# Editing an antibody Fv against a DUF4325 protein

The target is a DUF4325 domain-containing protein from Eubacteriales.

Target sequence: MHDVKVYLEFDKMITSLAGNRLGREVYKKQIADKMTDKGVLAILPEYIEDIASSFYEGIFAELKEKYGTERAHELLSIYTNNEYINNKMNDIRETYGV

Starting Fv, numbered sequentially along each chain: VH: EVQLQESGPSLVKPSQTLSLTCSVTGDSSKKKEVSWIRKFPGNKLEYMGYILYSGSTHYHPSLKSRISITRDTSKNQYYLQLNSVTTEDTATYYCARERGEYWGQGTSVTVSS VL: DIVLTQSPATLSVTPGDSVSLSCRASQSVVDDLHWYQQKSHESPRLLIKYADQLLSGIPSRFSGSGSGTDFTLSINSVETEDFGMYFCQQDLKWPSTFGGGTKLEIK

Predicted structure:
Amino acid sequence: MHDVKVYLEFDKMITSLAGNRLGREVYKKQIADKMTDKGVLAILPEYIEDIASSFYEGIFAELKEKYGTERAHELLSIYTNNEYINNKMNDIRETYGV
Amino acid sequence: EVQLQESGPSLVKPSQTLSLTCSVTGDSSKKKEVSWIRKFPGNKLEYMGYILYSGSTHYHPSLKSRISITRDTSKNQYYLQLNSVTTEDTATYYCARERGEYWGQGTSVTVSS
Amino acid sequence: DIVLTQSPATLSVTPGDSVSLSCRASQSVVDDLHWYQQKSHESPRLLIKYADQLLSGIPSRFSGSGSGTDFTLSINSVETEDFGMYFCQQDLKWPSTFGGGTKLEIK
Repeated sequence: MHDVKVYLEFDKMITSLAGNRLGREVYKKQIADKMTDKGVLAILPEYIEDIASSFYEGIFAELKEKYGTERAHELLSIYTNNEYINNKMNDIRETYGV
Repeated sequence: EVQLQESGPSLVKPSQTLSLTCSVTGDSSKKKEVSWIRKFPGNKLEYMGYILYSGSTHYHPSLKSRISITRDTSKNQYYLQLNSVTTEDTATYYCARERGEYWGQGTSVTVSS
Repeated sequence: DIVLTQSPATLSVTPGDSVSLSCRASQSVVDDLHWYQQKSHESPRLLIKYADQLLSGIPSRFSGSGSGTDFTLSINSVETEDFGMYFCQQDLKWPSTFGGGTKLEIK
């Protein structure tokens, strides 16, 4: 159960999230200072239509380096109503065994 | 530390099935993917496919009719089958994990009469 | 498939020289471009992931740069242990593909 919600924002007309560097930057700028031991629920804007594994790896990268893969995914969850993105995130998590 | 080791025949006749095994040891989490990659004579690398912990597989489109990747989770072993081989399948075959952070030693396979 | 073109095919240098190896993608891979080293009789070794992120244990004389379609692997002051093959790989779009390689050899 997460005790903080963060509504992610993107400065450009971005509908597809890609780039490991972008993922790392989003975590650092929008999530890191709100992280708690109970974790953060990060909410994607509805205009996001796709997510690449590079971005997903980027947004989790600092947490994985600090706490390991399993704990990182306990601390950070990404929420969307878009079932296409939910399915892609499940596939990505499966490559890490979470 | 994770270690991968390929095993199987070094010589296969044309039209036969190539069968290889990847044995994984030293992993604290068995839930990660295993990939098969081959290197042809002339140093060309081809990503053949991978299998996820769920058993879901993804194959290179050019191999899809001939390839099968499976696993036995109790043995922590992963298997490659490539049907109807030709001399063009002569290569060194590798298994890998963690998106290329860990590789096996590779096993050389020659397809020849 | 995304084609990766590596140049030069062969690069002959003396230890101590600094070199740059090129990888060009047929379409943008953003930063999903990775570099491997493969020495004779060894397995590939991941050096750099996501264009510029050096893996732990890789000497700092290796560095990467680029985004989109044009990428560079740089080796500052080549050492004798660095001779071998270098491959780039993209993993943005399936199937994942490799470049044809650059052979780094002693002059």

All structures and outcomes here are computed predictions, with no experimental measurement behind them.

## Around target N20, S54 and E57

Round 1: what does heavy-chain E33Y do alongside light-chain Y50Q?

Prediction: binding is greatly reduced. Light-chain Y50 lies against target N20, S54 and E57, hydrogen-bonding to E57. Glutamine keeps that bond but packs only against N20, and light-chain Q53 loses its bond to target R24. Heavy-chain Y33 gains packing on target T95, so the lost light-chain ring is a plausible, unproven culprit.

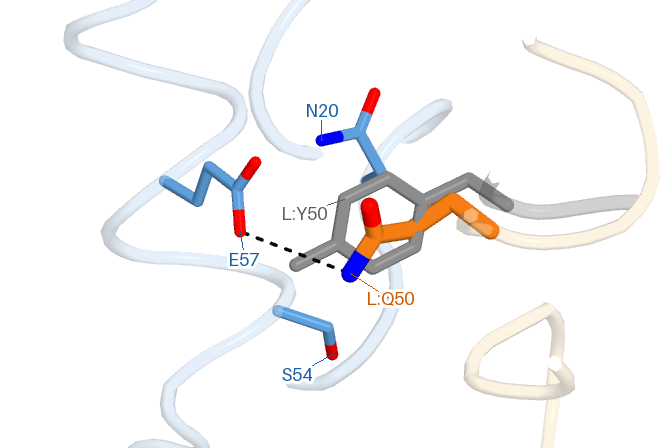
Light-chain Y50Q beside target N20, S54 and E57, with old side chains gray, new ones orange and target residues blue. Here and below, any dashes link polar atoms that lie close in one sampled model; the description keeps to bonds found in a majority of the models.

Round 2: how does light-chain D32E fare?

Prediction: it is strongly deleterious. The aspartate only grazes target S53 and S54, and with glutamate the complex cannot be placed reliably. The charge is the same, so the extra length may be responsible.

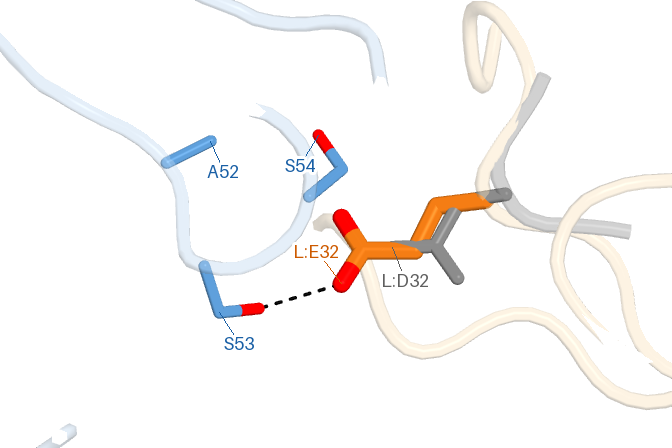
Light-chain D32E near target A52, S53 and S54.

Round 3: what happens with light-chain V30W?

Prediction: binding is severely impaired. Valine rests on target A18, while tryptophan covers both A18 and G19. These contacts don't explain the loss, though the bulky ring may suit this loop poorly.

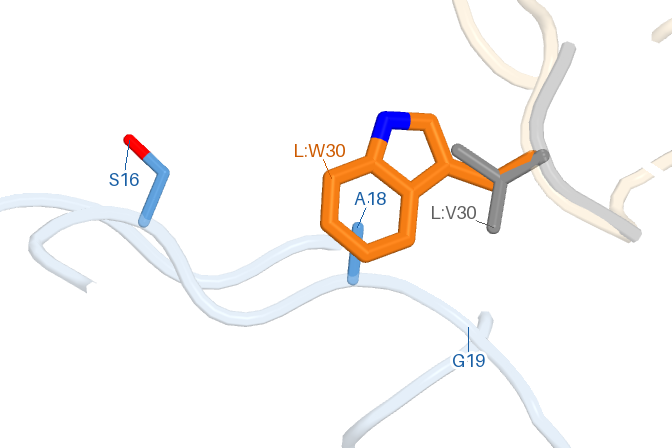
Light-chain V30W with target S16, A18 and G19.

Round 4: what about light-chain D32S/Y50L?

Prediction: the pair is highly deleterious, and no dependable binding mode emerges. Serine removes a charge near target S53 and S54, and leucine cannot make tyrosine's hydrogen bond to target E57. Either could matter.

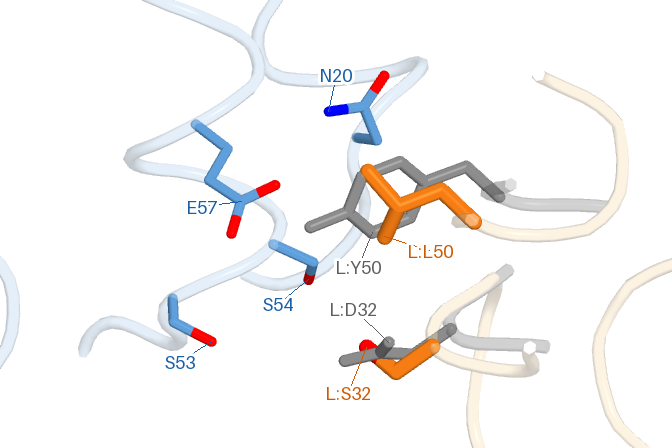
Light-chain D32S/Y50L with target N20, S53, S54 and E57.

Round 5: and light-chain D32E/Y50W?

Prediction: binding is again greatly reduced, with an uncertain pose. Tryptophan stays aromatic but lacks the hydroxyl that tyrosine offers target E57. Since D32E does badly alone, this says little about tryptophan itself.

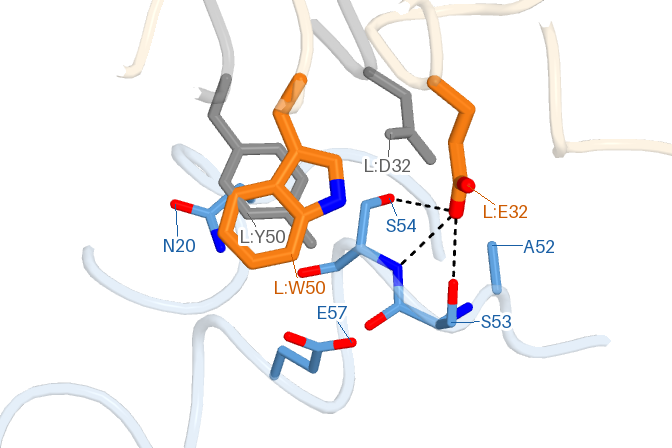
Light-chain D32E/Y50W with target N20, A52, S53, S54 and E57.

## Around target E94 and T95

Round 6: what is the effect of heavy-chain S54W?

Prediction: it sharply impairs binding. The serine sits against target E94, hydrogen-bonding through both backbone and side chain. Tryptophan yields no trustworthy pose, perhaps because a large ring cannot reproduce that close polar fit.

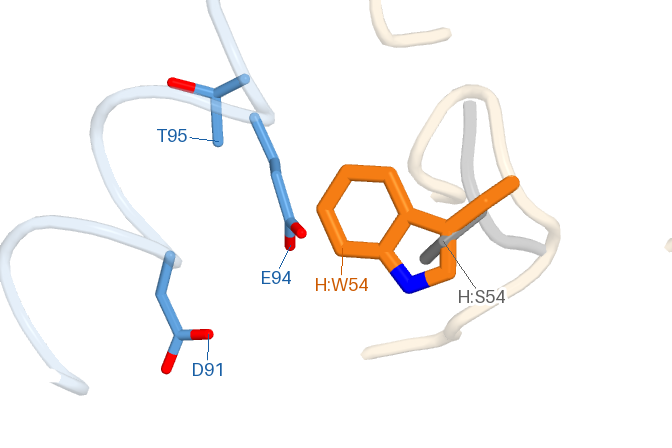
Heavy-chain S54W near target D91, E94 and T95.

Round 7: how does heavy-chain K31R/E33F combine with light-chain Y50K?

Prediction: the combination is strongly deleterious. Originally, heavy-chain K31 rests on target G97, heavy-chain E33 brushes T95, and light-chain Y50 spans N20, S54 and E57. Lysine could in principle pair with E57, but the variant's placement is too doubtful to trace contacts or assign blame.

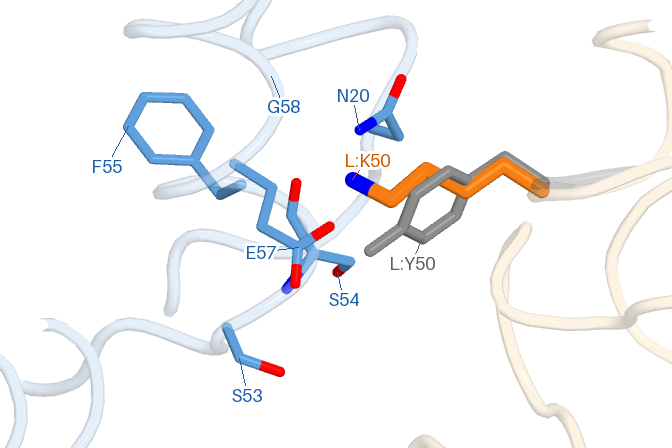
Light-chain Y50K, overlaid on the earlier design's pose, with target N20, S53, S54, F55, E57 and G58.

Round 8: what does heavy-chain E33Q do?

Prediction: binding is improved, making this the best design so far. Where glutamate hardly reaches target T95, glutamine packs against it and forms a hydrogen bond. Heavy-chain R99 also gains packing on target T95 and Y96, although heavy-chain L52 and S54 lose some. The amide can donate hydrogen bonds, and dropping a negative charge probably suits a region containing target D91 and E94.

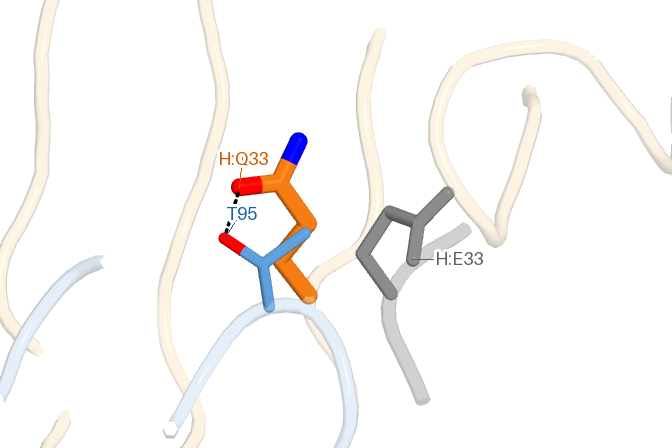
Heavy-chain E33Q beside target T95.

## The light chain's CDR-L1 loop

Round 9: with Q33 kept in the heavy chain, what comes of light-chain D31N?

Prediction: it is severely deleterious, leaving the pose unresolved. The aspartate packs against target G19 and N20 and hydrogen-bonds to the backbone of N20 and R21. Backbone NH groups at the start of a helix favor a carboxylate, which may explain why neutral asparagine falls short.

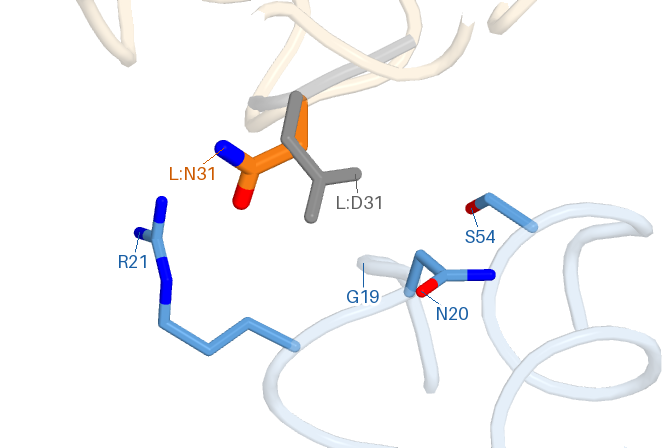
Light-chain D31N with target G19, N20, R21 and S54.

Round 10: what follows from light-chain D32E/P95T?

Prediction: binding is greatly reduced. Glutamate now hydrogen-bonds to target S53 and S54, which aspartate only skims, but heavy-chain Q33 loses a bond to target T95. Light-chain position 95 makes no lasting contact either way. Every variant carrying D32E does poorly, so these new bonds may come at a cost to the overall fit.

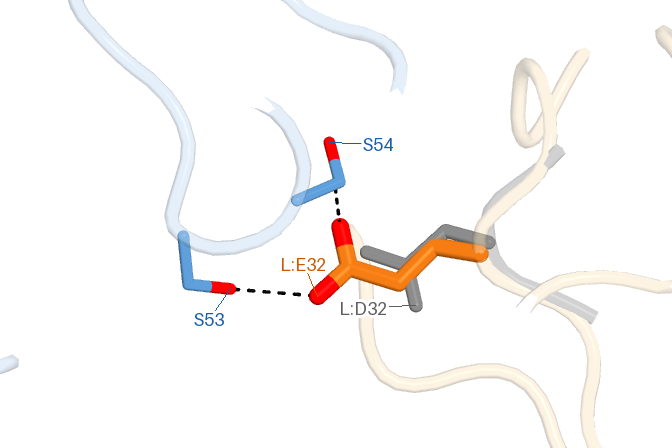
Light-chain D32E beside target S53 and S54.

Round 11: how about light-chain V30L?

Prediction: it impairs binding, though less than tryptophan does. Leucine touches target A18 just as valine does, so contacts offer no explanation. Valine's branching next to the backbone may help shape the loop.

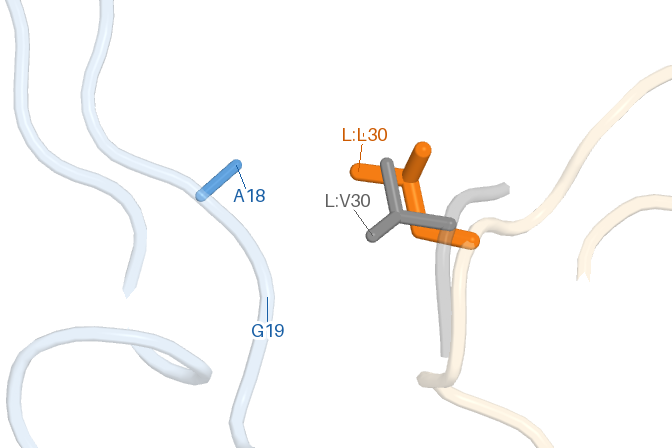
Light-chain V30L near target A18 and G19.

## The heavy-chain loops and target D91 to G97

Round 12: what does heavy-chain S29N/E98H bring?

Prediction: the pair is beneficial and becomes the best design so far. Serine barely reaches target G97, whereas asparagine hydrogen-bonds to the backbone of target Y96. Histidine packs against target T95 and Y96, where glutamate has no stable contact, and removes another negative charge. Either edit could drive the gain, which comes despite lost hydrogen bonds from heavy-chain Q33 to target T95 and heavy-chain R99 to target S53.

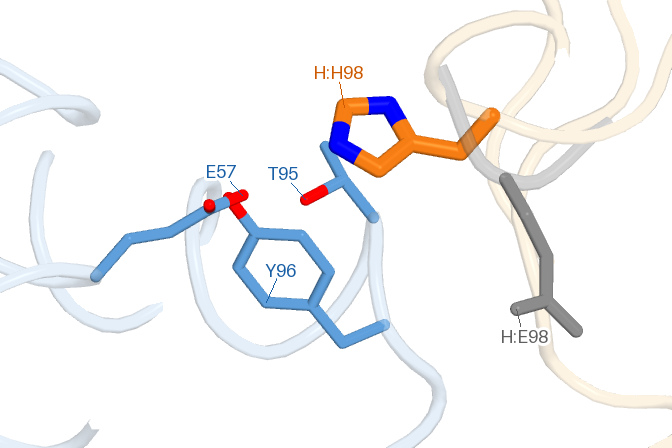
Heavy-chain E98H with target E57, T95 and Y96.

Round 13: what changes with heavy-chain R99K?

Prediction: it is neutral, and arginine stays. Arginine forms a salt bridge with target E57, while lysine only just reaches S53 and E57. Keeping a positive charge nearby may be enough.

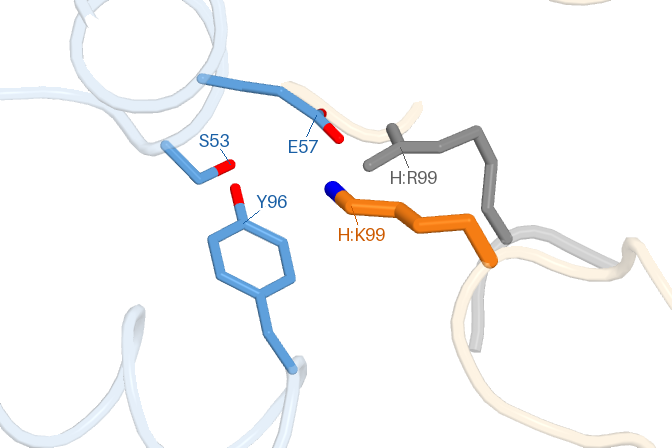
Heavy-chain R99K with target S53, E57 and Y96.

Round 14: where does heavy-chain N29L/L52N/S54Y lead?

Prediction: binding is sharply impaired. Leucine at 29 gives up the bond to target Y96. Asparagine at 52 keeps packing on target E94 but not T95, and tyrosine at 54 touches E94 without serine's side-chain bond. Heavy-chain K31, K32 and Q33 also lose contacts, suggesting a wider disturbance that no single edit can be blamed for.

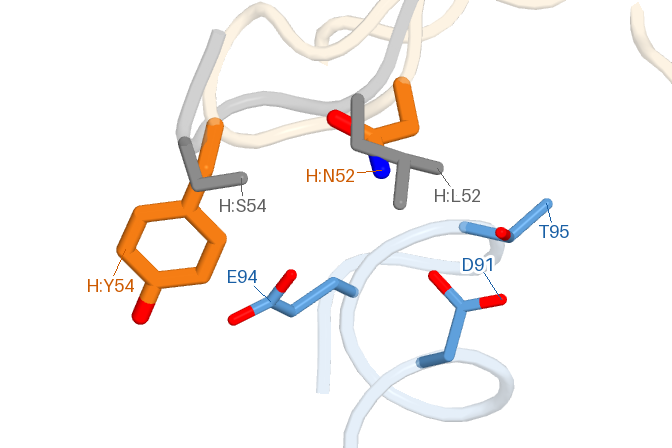
Heavy-chain L52N/S54Y with target D91, E94 and T95.

Round 15: how does heavy-chain L52R/H98F perform?

Prediction: it is highly deleterious. Arginine moves position 52's packing from target E94 and T95 to D91 and E94, without forming a salt bridge. Phenylalanine covers target T95 and Y96 as histidine does. Elsewhere, heavy-chain N29 loses its bond to target Y96 and light-chain Y50 its packing on E57, which may contribute.

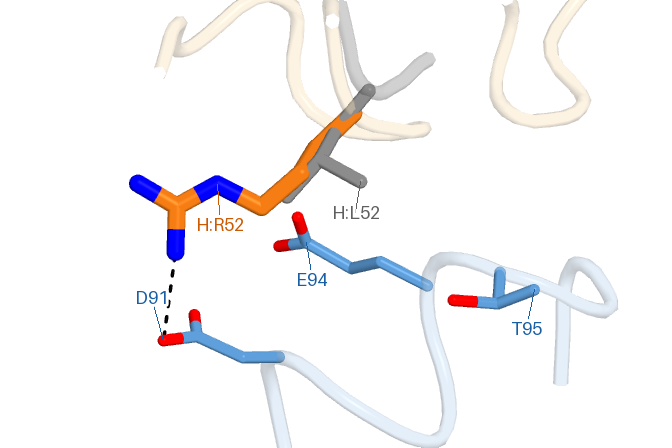
Heavy-chain L52R near target D91, E94 and T95.

Round 16: what about heavy-chain S56K/R99K with light-chain L92A?

Prediction: binding is improved, and all three edits enter the best design so far. Heavy-chain K56 forms a salt bridge with target D91, where serine makes no steady contact. Heavy-chain K99 here retains the bridge to target E57, and light-chain A92 drops a marginal contact with target A52. R99K alone is neutral, so the new charge pair is a likely contributor, though it is never tested separately.

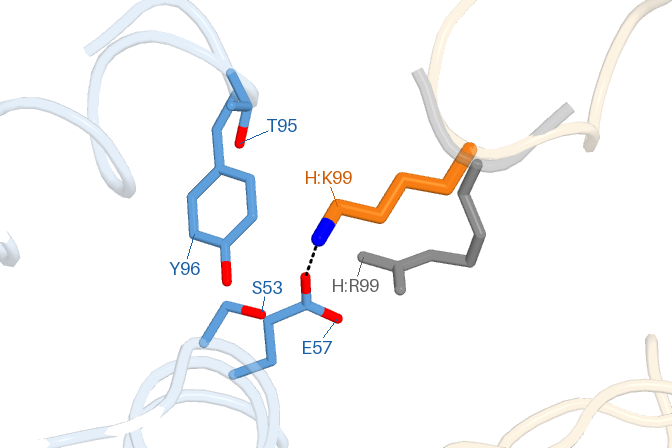
Heavy-chain R99K with target S53, E57, T95 and Y96.

## Packing against the two target patches

Round 17: what results from heavy-chain K32G with light-chain V30I?

Prediction: binding is essentially unchanged, and neither edit is kept. Glycine forfeits lysine's packing on target Y96, perhaps offset by new hydrogen bonds from heavy-chain N29 to target G97 and heavy-chain Y53 to target E94. Isoleucine, branched like valine, still rests on target A18.

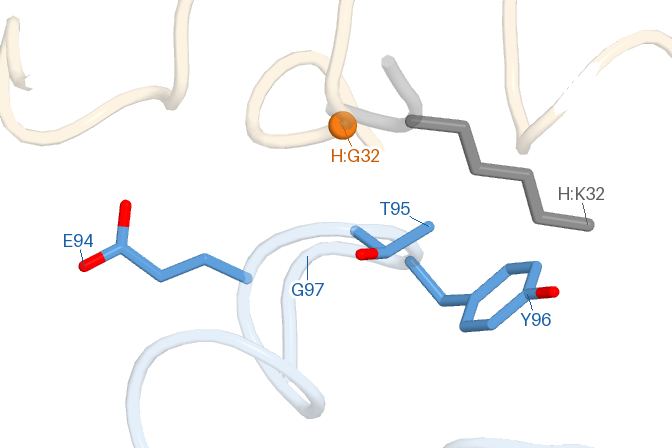
Heavy-chain K32G with target E94, T95, Y96 and G97.

Round 18: what does light-chain Y50G do?

Prediction: it greatly impairs binding. Tyrosine's packing on target N20, S54 and E57 disappears, along with its hydrogen bond. Light-chain K49 takes up a salt bridge to E57, but heavy-chain K99 loses its own. This lone edit gives the clearest evidence that the tyrosine matters.

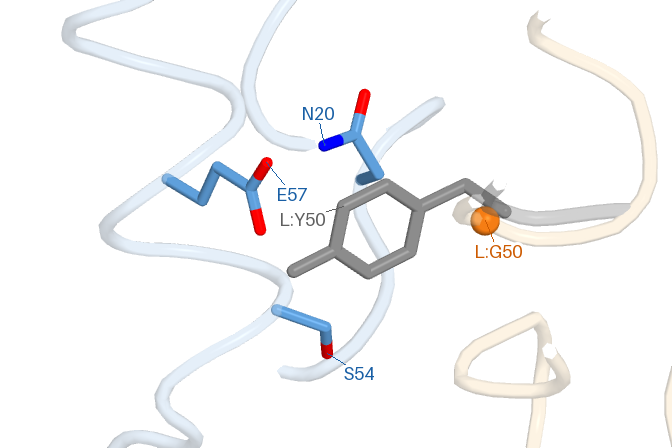
Light-chain Y50G with target N20, S54 and E57.

## What this target wants from a binder

The best design overall comes from round 16, combining heavy-chain S29N/E33Q/S56K/E98H/R99K with light-chain L92A. Its interface is confidently modelled, and its predicted binding is far better than the starting design's.

Final sequence: VH: EVQLQESGPSLVKPSQTLSLTCSVTGDSNKKKQVSWIRKFPGNKLEYMGYILYSGKTHYHPSLKSRISITRDTSKNQYYLQLNSVTTEDTATYYCARHKGEYWGQGTSVTVSS VL: DIVLTQSPATLSVTPGDSVSLSCRASQSVVDDLHWYQQKSHESPRLLIKYADQLLSGIPSRFSGSGSGTDFTLSINSVETEDFGMYFCQQDAKWPSTFGGGTKLEIK

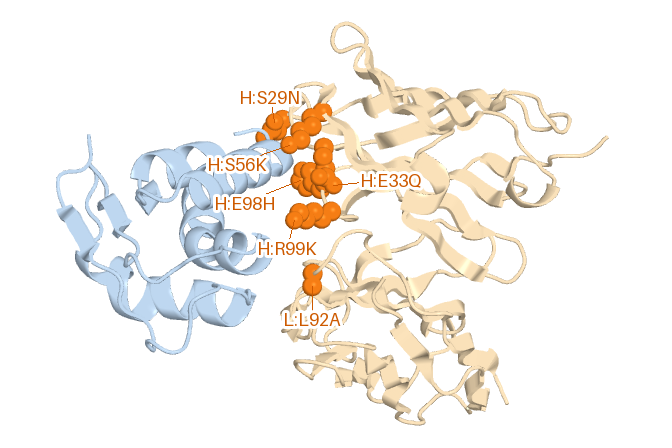
The final complex, with the target pale blue, the binder pale orange and side chains that differ from the start as orange spheres.

On the light chain, the predictions favor tyrosine at 50 to cover target N20, S54 and E57, and aspartate at 31 to bond with the backbone of target N20 and R21. Position 30 prefers valine against target A18, with isoleucine apparently tolerated, and position 32 does best as aspartate.

On the heavy chain, they favor neutral glutamine at 33 against target T95, leucine at 52 over E94 and T95, and a small hydrogen-bonding serine at 54 beside E94. Asparagine at 29 and histidine at 98 are favored together around target Y96. Positive side chains at 56 and 99 complement target D91 and E57.

The predictions argue against bulky rings at light-chain 30 or heavy-chain 54, lengthening light-chain D32, neutralizing light-chain D31 and replacing light-chain Y50. Extra contacts alone are a poor guide, as several variants gain them while predicted binding falls.